Nanobody designs against a Chitinophaga DUF2185 domain-containing protein

Target sequence: MNKQFPDKLTTVVIVTKWVMHKYEPILYVFHHEEDGMWEFTGKTQGIEDEDYNIIGLGEAISLEPDLLDIADLPPGYRAIRRTARGPWQISRLPGEDMHQR

Starting nanobody: QVQLVESGGGLVQAGGSLRLSCAASGFTASVWRMEWYRQAPGKEREGVAMLRPFGHGTRYADSVKGRFTISRDNAKNTVYLQMNSLKPEDTAVYYCNVLALQLGGPSENYWGQGTQVTVSA

The predicted pose of the binder on its target:
Amino acid sequence: MNKQFPDKLTTVVIVTKWVMHKYEPILYVFHHEEDGMWEFTGKTQGIEDEDYNIIGLGEAISLEPDLLDIADLPPGYRAIRRTARGPWQISRLPGEDMHQR
Amino acid sequence: QVQLVESGGGLVQAGGSLRLSCAASGFTASVWRMEWYRQAPGKEREGVAMLRPFGHGTRYADSVKGRFTISRDNAKNTVYLQMNSLKPEDTAVYYCNVLALQLGGPSENYWGQGTQVTVSA
């Protein structure tokens, strides 16, 4: 059986415009410890502030069903993969990793 | 209705400290970026400090590095600017700015009314 997110499907999550509009698969998943926010981004680096958006978690799962593989990712952790359909590499989210994106 | 209310300004002697607050209310969207700007008489408005959430970084104007610290209290939905070692050239009206992410629409900027900081020699 697939894992399920503990969050409601109506919970808002942060994405980039390229993920939201289906131009990029989700490659980076962040589960922030500060407030439990989820952030999902693709291959684009150097994202400008205005290119971030919010959508519902249910919509994010519809865009990227592979998110269910890491639905149990704890707050303060990240999951990164090199390619769509590739394996997730899980690690802790030190604040310095955010600076290197 | 979205409102940003700055407070904490005032008159202080050089070398002193002030803490500015910007209380945000009426947001139904996610707050992404919080900034402080300032404008001295006869000068252009300039960015002073910027804070993104979740370790996406902070930034300070060179003229204030090491003296000013931006921070936020998510429980109070408030951003702060701690100003230490104040100089007369820090005299300005200080403005709060917030970039909010919105469901189904573009992000939007919101501005506060400003609070005066005056630093005497």

The site combined hydrophobic target residues (V12, I14, M37, Y52, I54, I55) with acidic ones (E34, D35 and E39, and D49 and E50 on a helix). At the start, the nanobody's W32, F54, L101 and L103 lay against the hydrophobic surface, while its R33 and R52 formed salt bridges to the helix. Numbering is sequential along each chain, with no antibody scheme applied.

All structures and binding outcomes here were computed, and none was measured. Each design was built from, and compared with, the parent sequence, meaning the best one so far. Mutations always refer to the nanobody.

The first design, F54N/L101V, changed CDR2's F54, which lay against target I14, H32, E34, D35 and M37, and CDR3's L101, which touched target I14, Y52 and I54. After these mutations, predicted affinity was far lower. No reliable binding pose emerged, perhaps because two hydrophobic contacts had shrunk at once.

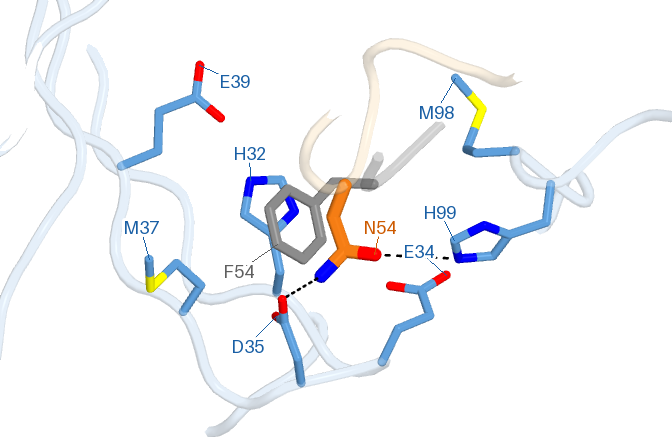
F54N near target H32, E34, D35 and M37, with the old side chain gray, the new one orange and target residues blue. These views use one predicted model apiece and draw its polar contacts as dashes; the text counts only contacts that most of the models share.

F54Y/S107P changed the same phenylalanine along with CDR3's S107, which grazed target E50. The pair improved predicted binding and became the parent sequence. The tyrosine kept most of the ring's packing and added a hydrogen bond to target D35, while the proline rested against target E50. Either could have helped.

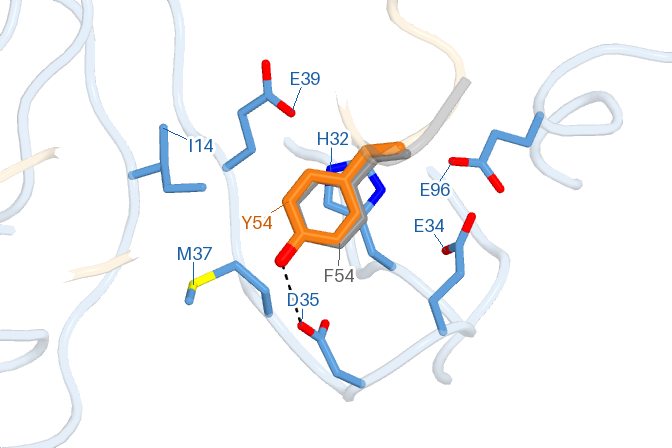
F54Y among target I14, H32, D35 and M37.

In CDR2, R52N/G55R replaced an arginine paired with target D49 and a glycine with no lasting contact. It made modelled binding weaker. The pose shifted, the asparagine lost hold of the target, and the new arginine reached target E39, Y52 and M98. A salt bridge to E39 apparently could not replace the one to D49.

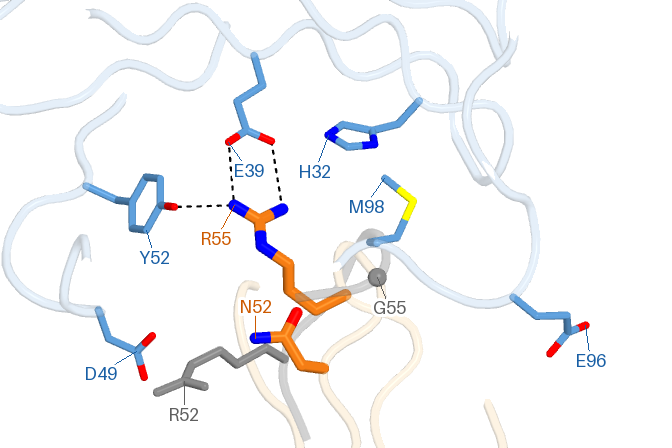
G55R and R52N with target E39, D49, Y52 and M98.

P53R/A100V altered a CDR2 and a CDR3 residue, neither in steady contact with the target. Predicted affinity afterwards was about the same, and the parent sequence stayed. The arginine formed a salt bridge with target D35 and CDR3 gained backbone hydrogen bonds, but these brought no evident benefit.

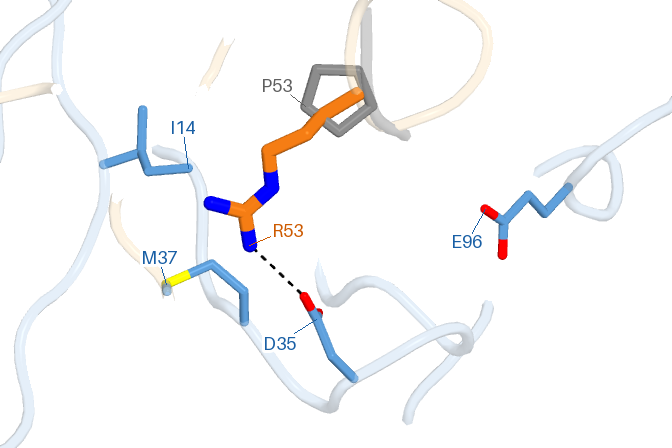
P53R near target D35 and M37.

Consider next S30G/R52M/L99Y/G105E. CDR1's S30 had touched target I54, R52 and CDR3's L99 had met target D49, and CDR3's G105 had brushed target N53. The set greatly worsened predicted binding. The tyrosine reached target D49 and E50, but the glycine lost contact and the methionine touched D49 without a salt bridge. Removing a positive charge and adding a negative one probably suited this acidic site poorly.

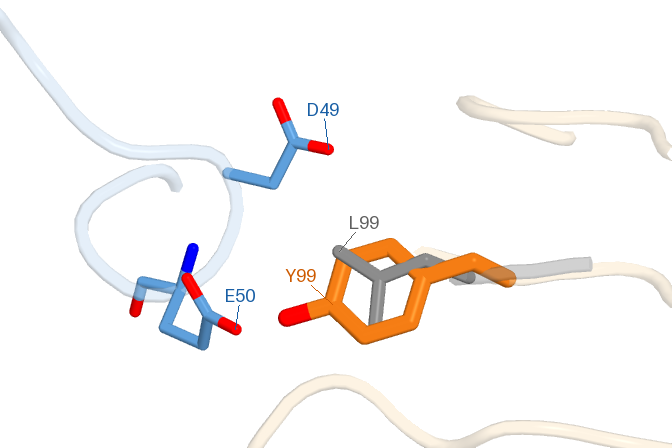
L99Y beside target D49 and E50.

R52Y/Y54K/P107E replaced the arginine on target D49, the ring by target H32 and M37, and the proline on target E50. This made predicted binding far weaker. The model found no dependable pose, so any explanation is tentative, but a salt bridge and an aromatic contact were gone, and a glutamate may have repelled E50.

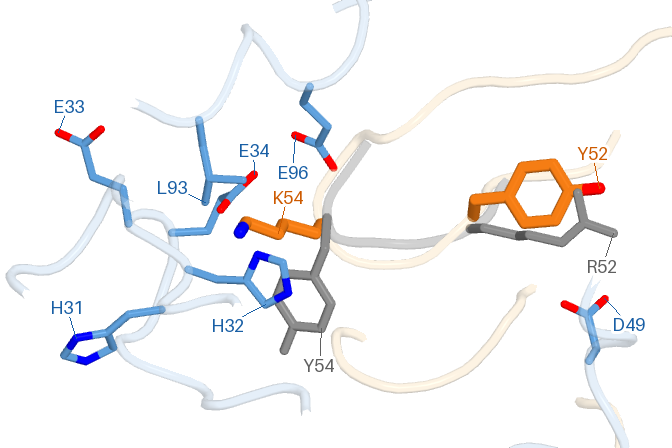
Y54K and R52Y laid onto the parent sequence's pose, with target H32, E34 and D49.

S30V/P53R/N109T changed the serine on target I54 and two residues without steady contacts. With these mutations, predicted affinity was higher, and the design became the parent sequence. The valine lay against target I54, the arginine again paired with target D35, and the threonine stayed clear. Since P53R had done little alongside A100V, the valine's hydrophobic contact was a plausible contributor, though it was not isolated.

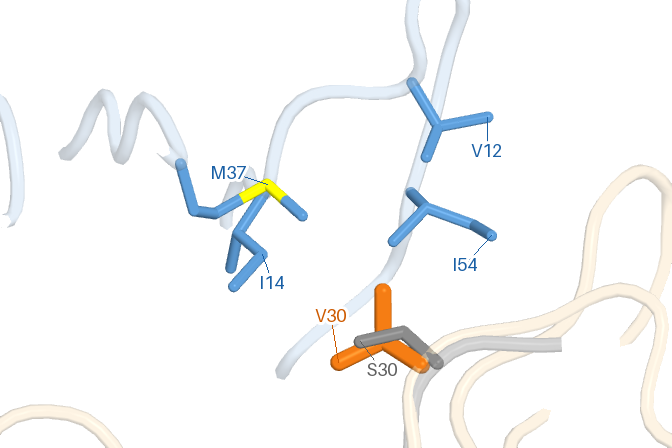
S30V near target V12, I14, M37 and I54.

V30S/Y54F restored the starting residues in place of the valine on target I54 and the tyrosine bonded to target D35. The reversal worsened computed binding. The serine only grazed I54, and the phenylalanine still packed but had no hydroxyl to offer D35. The nanobody's R33 also lost its salt bridge to target E50. This suggested that the valine, the tyrosine or both had been useful.

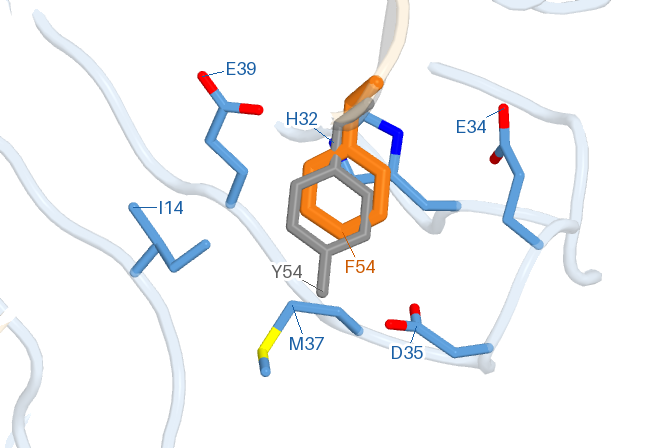
Y54F among target I14, H32, D35 and M37.

T28G/Y54W/Q102E/P107A changed the tyrosine and proline again, plus CDR1's T28, which skimmed target I54, and CDR3's Q102, which skimmed target N53 and I54. It made predicted binding weaker. The tryptophan kept the hydrogen bond to target D35 and extended to E39, and the alanine still touched target E50. The contacts gave no clear cause, although the added negative charge may have been unfavorable.

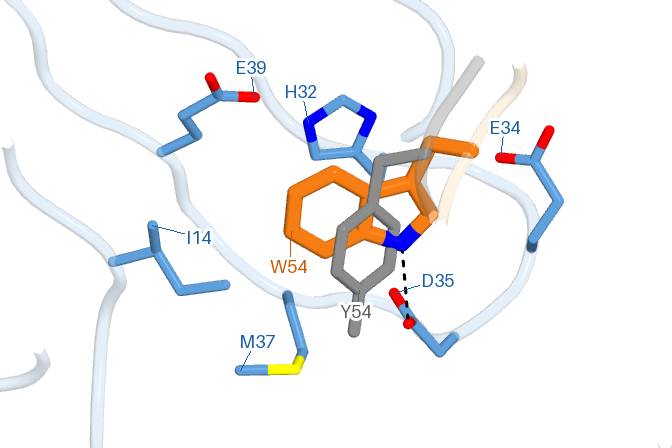
Y54W with target H32, D35, M37 and E39.

M50R/A100V/G105Q changed CDR2's M50 and CDR3's A100, both out of contact, and the glycine near target N53. Modelled affinity was then essentially unchanged, and the design was set aside. Position 105 gained a backbone-mediated hydrogen bond to target N53, while the other two still made no contact.

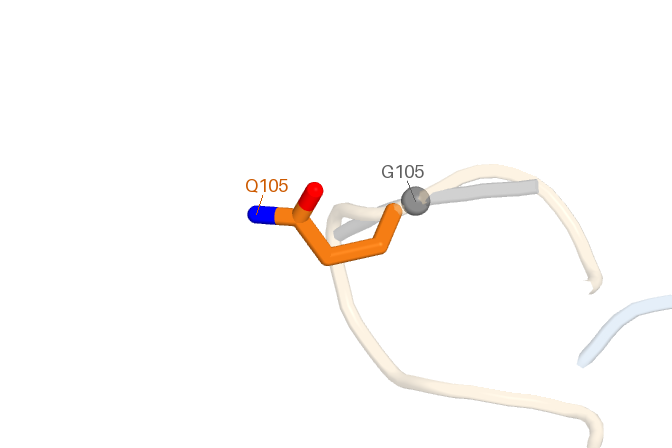
G105Q, with no target residue close enough to be drawn.

Consider L101W/Q102M, in CDR3, where the leucine lay on target I14, Y52, N53 and I54 and the glutamine sat at the margin. The pair sharply worsened predicted binding. The tryptophan hydrogen-bonded to the backbone of target Y52 but lost I14, and the methionine only brushed target I54. Leucine's shape may have fitted this hydrophobic patch better than a broad, rigid ring.

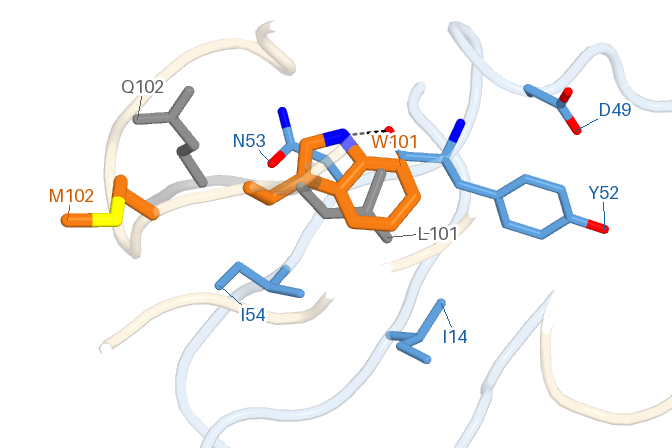
L101W and Q102M with target I14, Y52, N53 and I54.

A29F/M50R/G105Q/P106I repeated two earlier mutations and added changes to CDR1's A29 and CDR3's P106, which lightly touched target I54 and N53, respectively. It made predicted binding stronger and became the parent sequence. Both new hydrophobic residues remained peripheral, and the bond from position 105 to target N53 returned. The nanobody's R53 and framework R72 gained salt bridges to target E34, so the benefit may have been indirect, arising from how the loops sat.

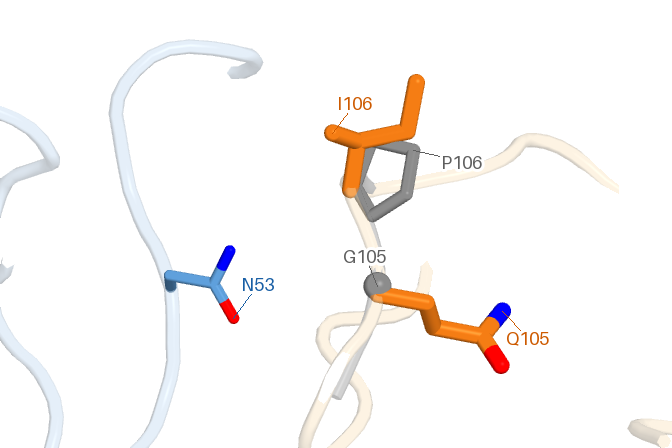
G105Q and P106I near target N53.

V30M/Q102S replaced the valine on target I54 and the glutamine grazing target N53 and I54. After the change, predicted affinity was lower. The methionine spread onto target I14 and M37, while the nanobody's L101 lost I14 and its R53 lost target E34. The longer side chain may have displaced more useful contacts.

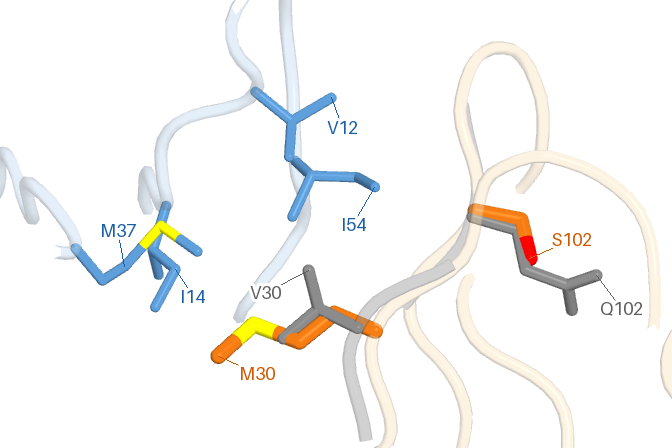
V30M and Q102S with target I14, M37 and I54.

V30S/Y54F/Q105G reverted the residues that met target I54, D35 and N53, respectively. Together they greatly worsened modelled binding. Position 30 lost contact, the hydrogen bonds to D35 and N53 disappeared, and both salt bridges to target E34 broke. These contacts may have supported one another.

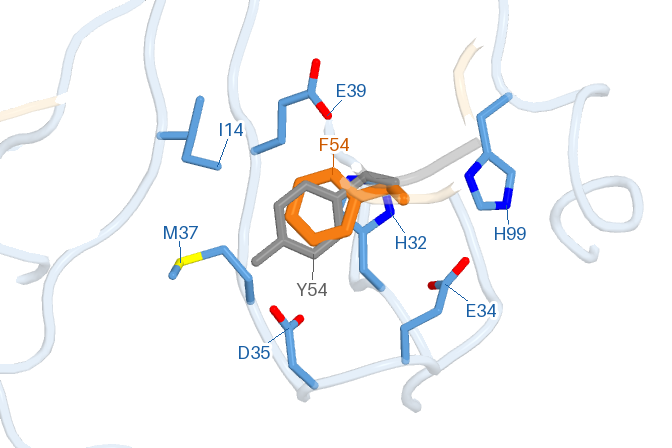
Y54F near target H32, E34, D35 and M37.

Y54F/L101V trimmed the tyrosine bonded to target D35 and the leucine on target I14, Y52, N53 and I54. This made predicted binding much weaker. The phenylalanine no longer touched D35, and the valine kept only N53 and I54, probably being too short to span the patch.

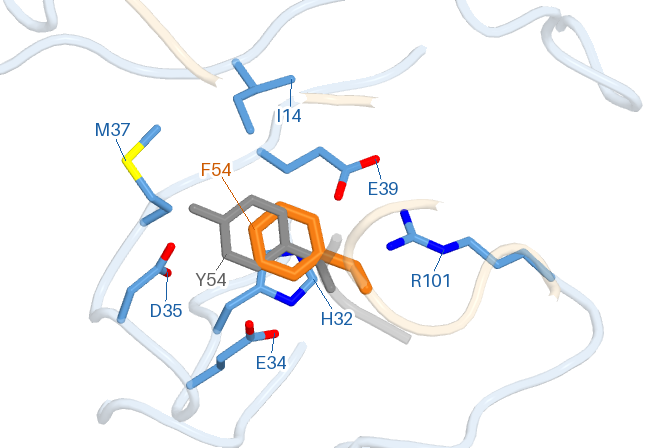
Y54F with target I14, H32, E34, D35 and M37.

F29Y/Y54L/L101V/Q102N changed those two positions along with F29 and Q102, both at the fringe of target I54. Computed affinity was far lower afterwards. The leucine at 54 touched only target H32, the valine again missed target I14 and Y52, and the salt bridges to target E34 were lost. Thinner packing at both central positions was the likely cause.

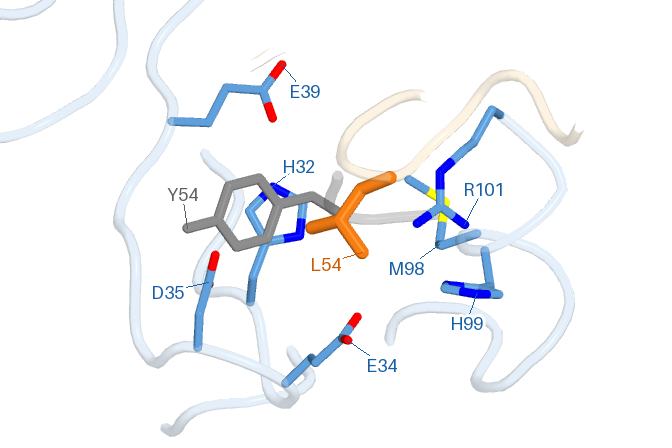
Y54L near target H32, E34 and D35.

Y54I/L101R also replaced the ring by target H32, D35 and M37 and the leucine on target I14 and Y52. It worsened predicted binding by a wide margin. The isoleucine touched only target I14 and E39, and the arginine bonded to the backbone of target Y52 but lost I14. Despite the acidic surroundings, a charge seemed a poor substitute for packing here.

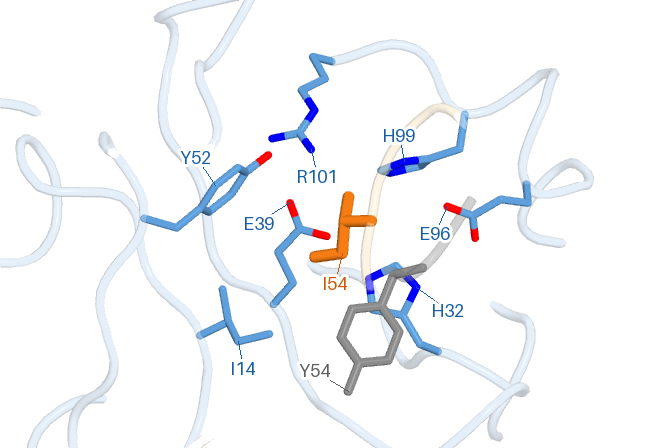
Y54I with target I14, H32 and E39.

T28V/G55K changed a threonine now grazing target V12 and a glycine grazing target E96 and M98. It made predicted binding about the same and was not kept. The lysine hydrogen-bonded to target Y52 and the valine stayed peripheral, while losses elsewhere, including R53's salt bridge to target E34, may have offset any gain.

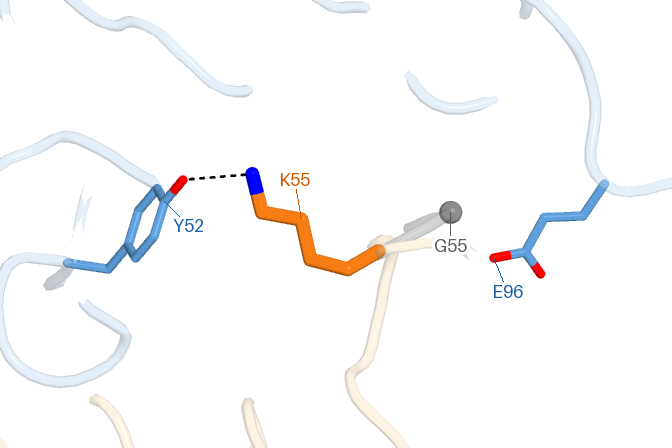
G55K near target Y52 and E96.

The best design overall came from the A29F/M50R/G105Q/P106I step and also carried S30V, P53R, F54Y, S107P and N109T. It had a confidently modelled interface and was predicted to bind far better than the starting nanobody.

Final sequence: QVQLVESGGGLVQAGGSLRLSCAASGFTFVVWRMEWYRQAPGKEREGVARLRRYGHGTRYADSVKGRFTISRDNAKNTVYLQMNSLKPEDTAVYYCNVLALQLGQIPETYWGQGTQVTVSA

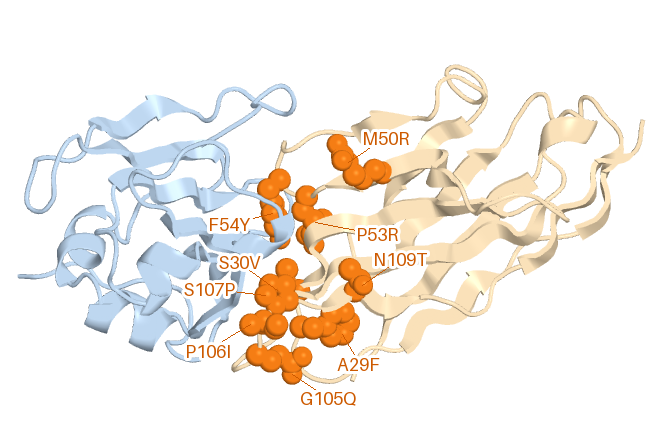
The final complex, with the target pale blue, the nanobody pale orange and side chains that differ from the start as orange spheres.

The predictions favored hydrophobic packing bordered by positive charge, although mutations always came in groups, so single-position preferences are inferences. At nanobody position 54 they favored tyrosine, whose ring covered target I14, H32 and M37 while its hydroxyl could bond to D35. At 101 they favored leucine, spanning target I14, Y52 and I54, and at 30 a compact valine on target I54. The nanobody's W32 and L103 completed the packing but were never varied. Around this core, the favored design set R33 and R52 against the target's acidic helix and R53 and R72 against its E34/D35 loop, with P107 on target E50 and Q105 by target N53.

The predictions disfavored designs that lost the ring at 54, put a shorter, bulkier or charged residue at 101, gave up R52, or added glutamate to CDR3. Extra contacts alone did not ensure better predicted binding, especially when the existing ones with target I14, E34 or D49 were lost.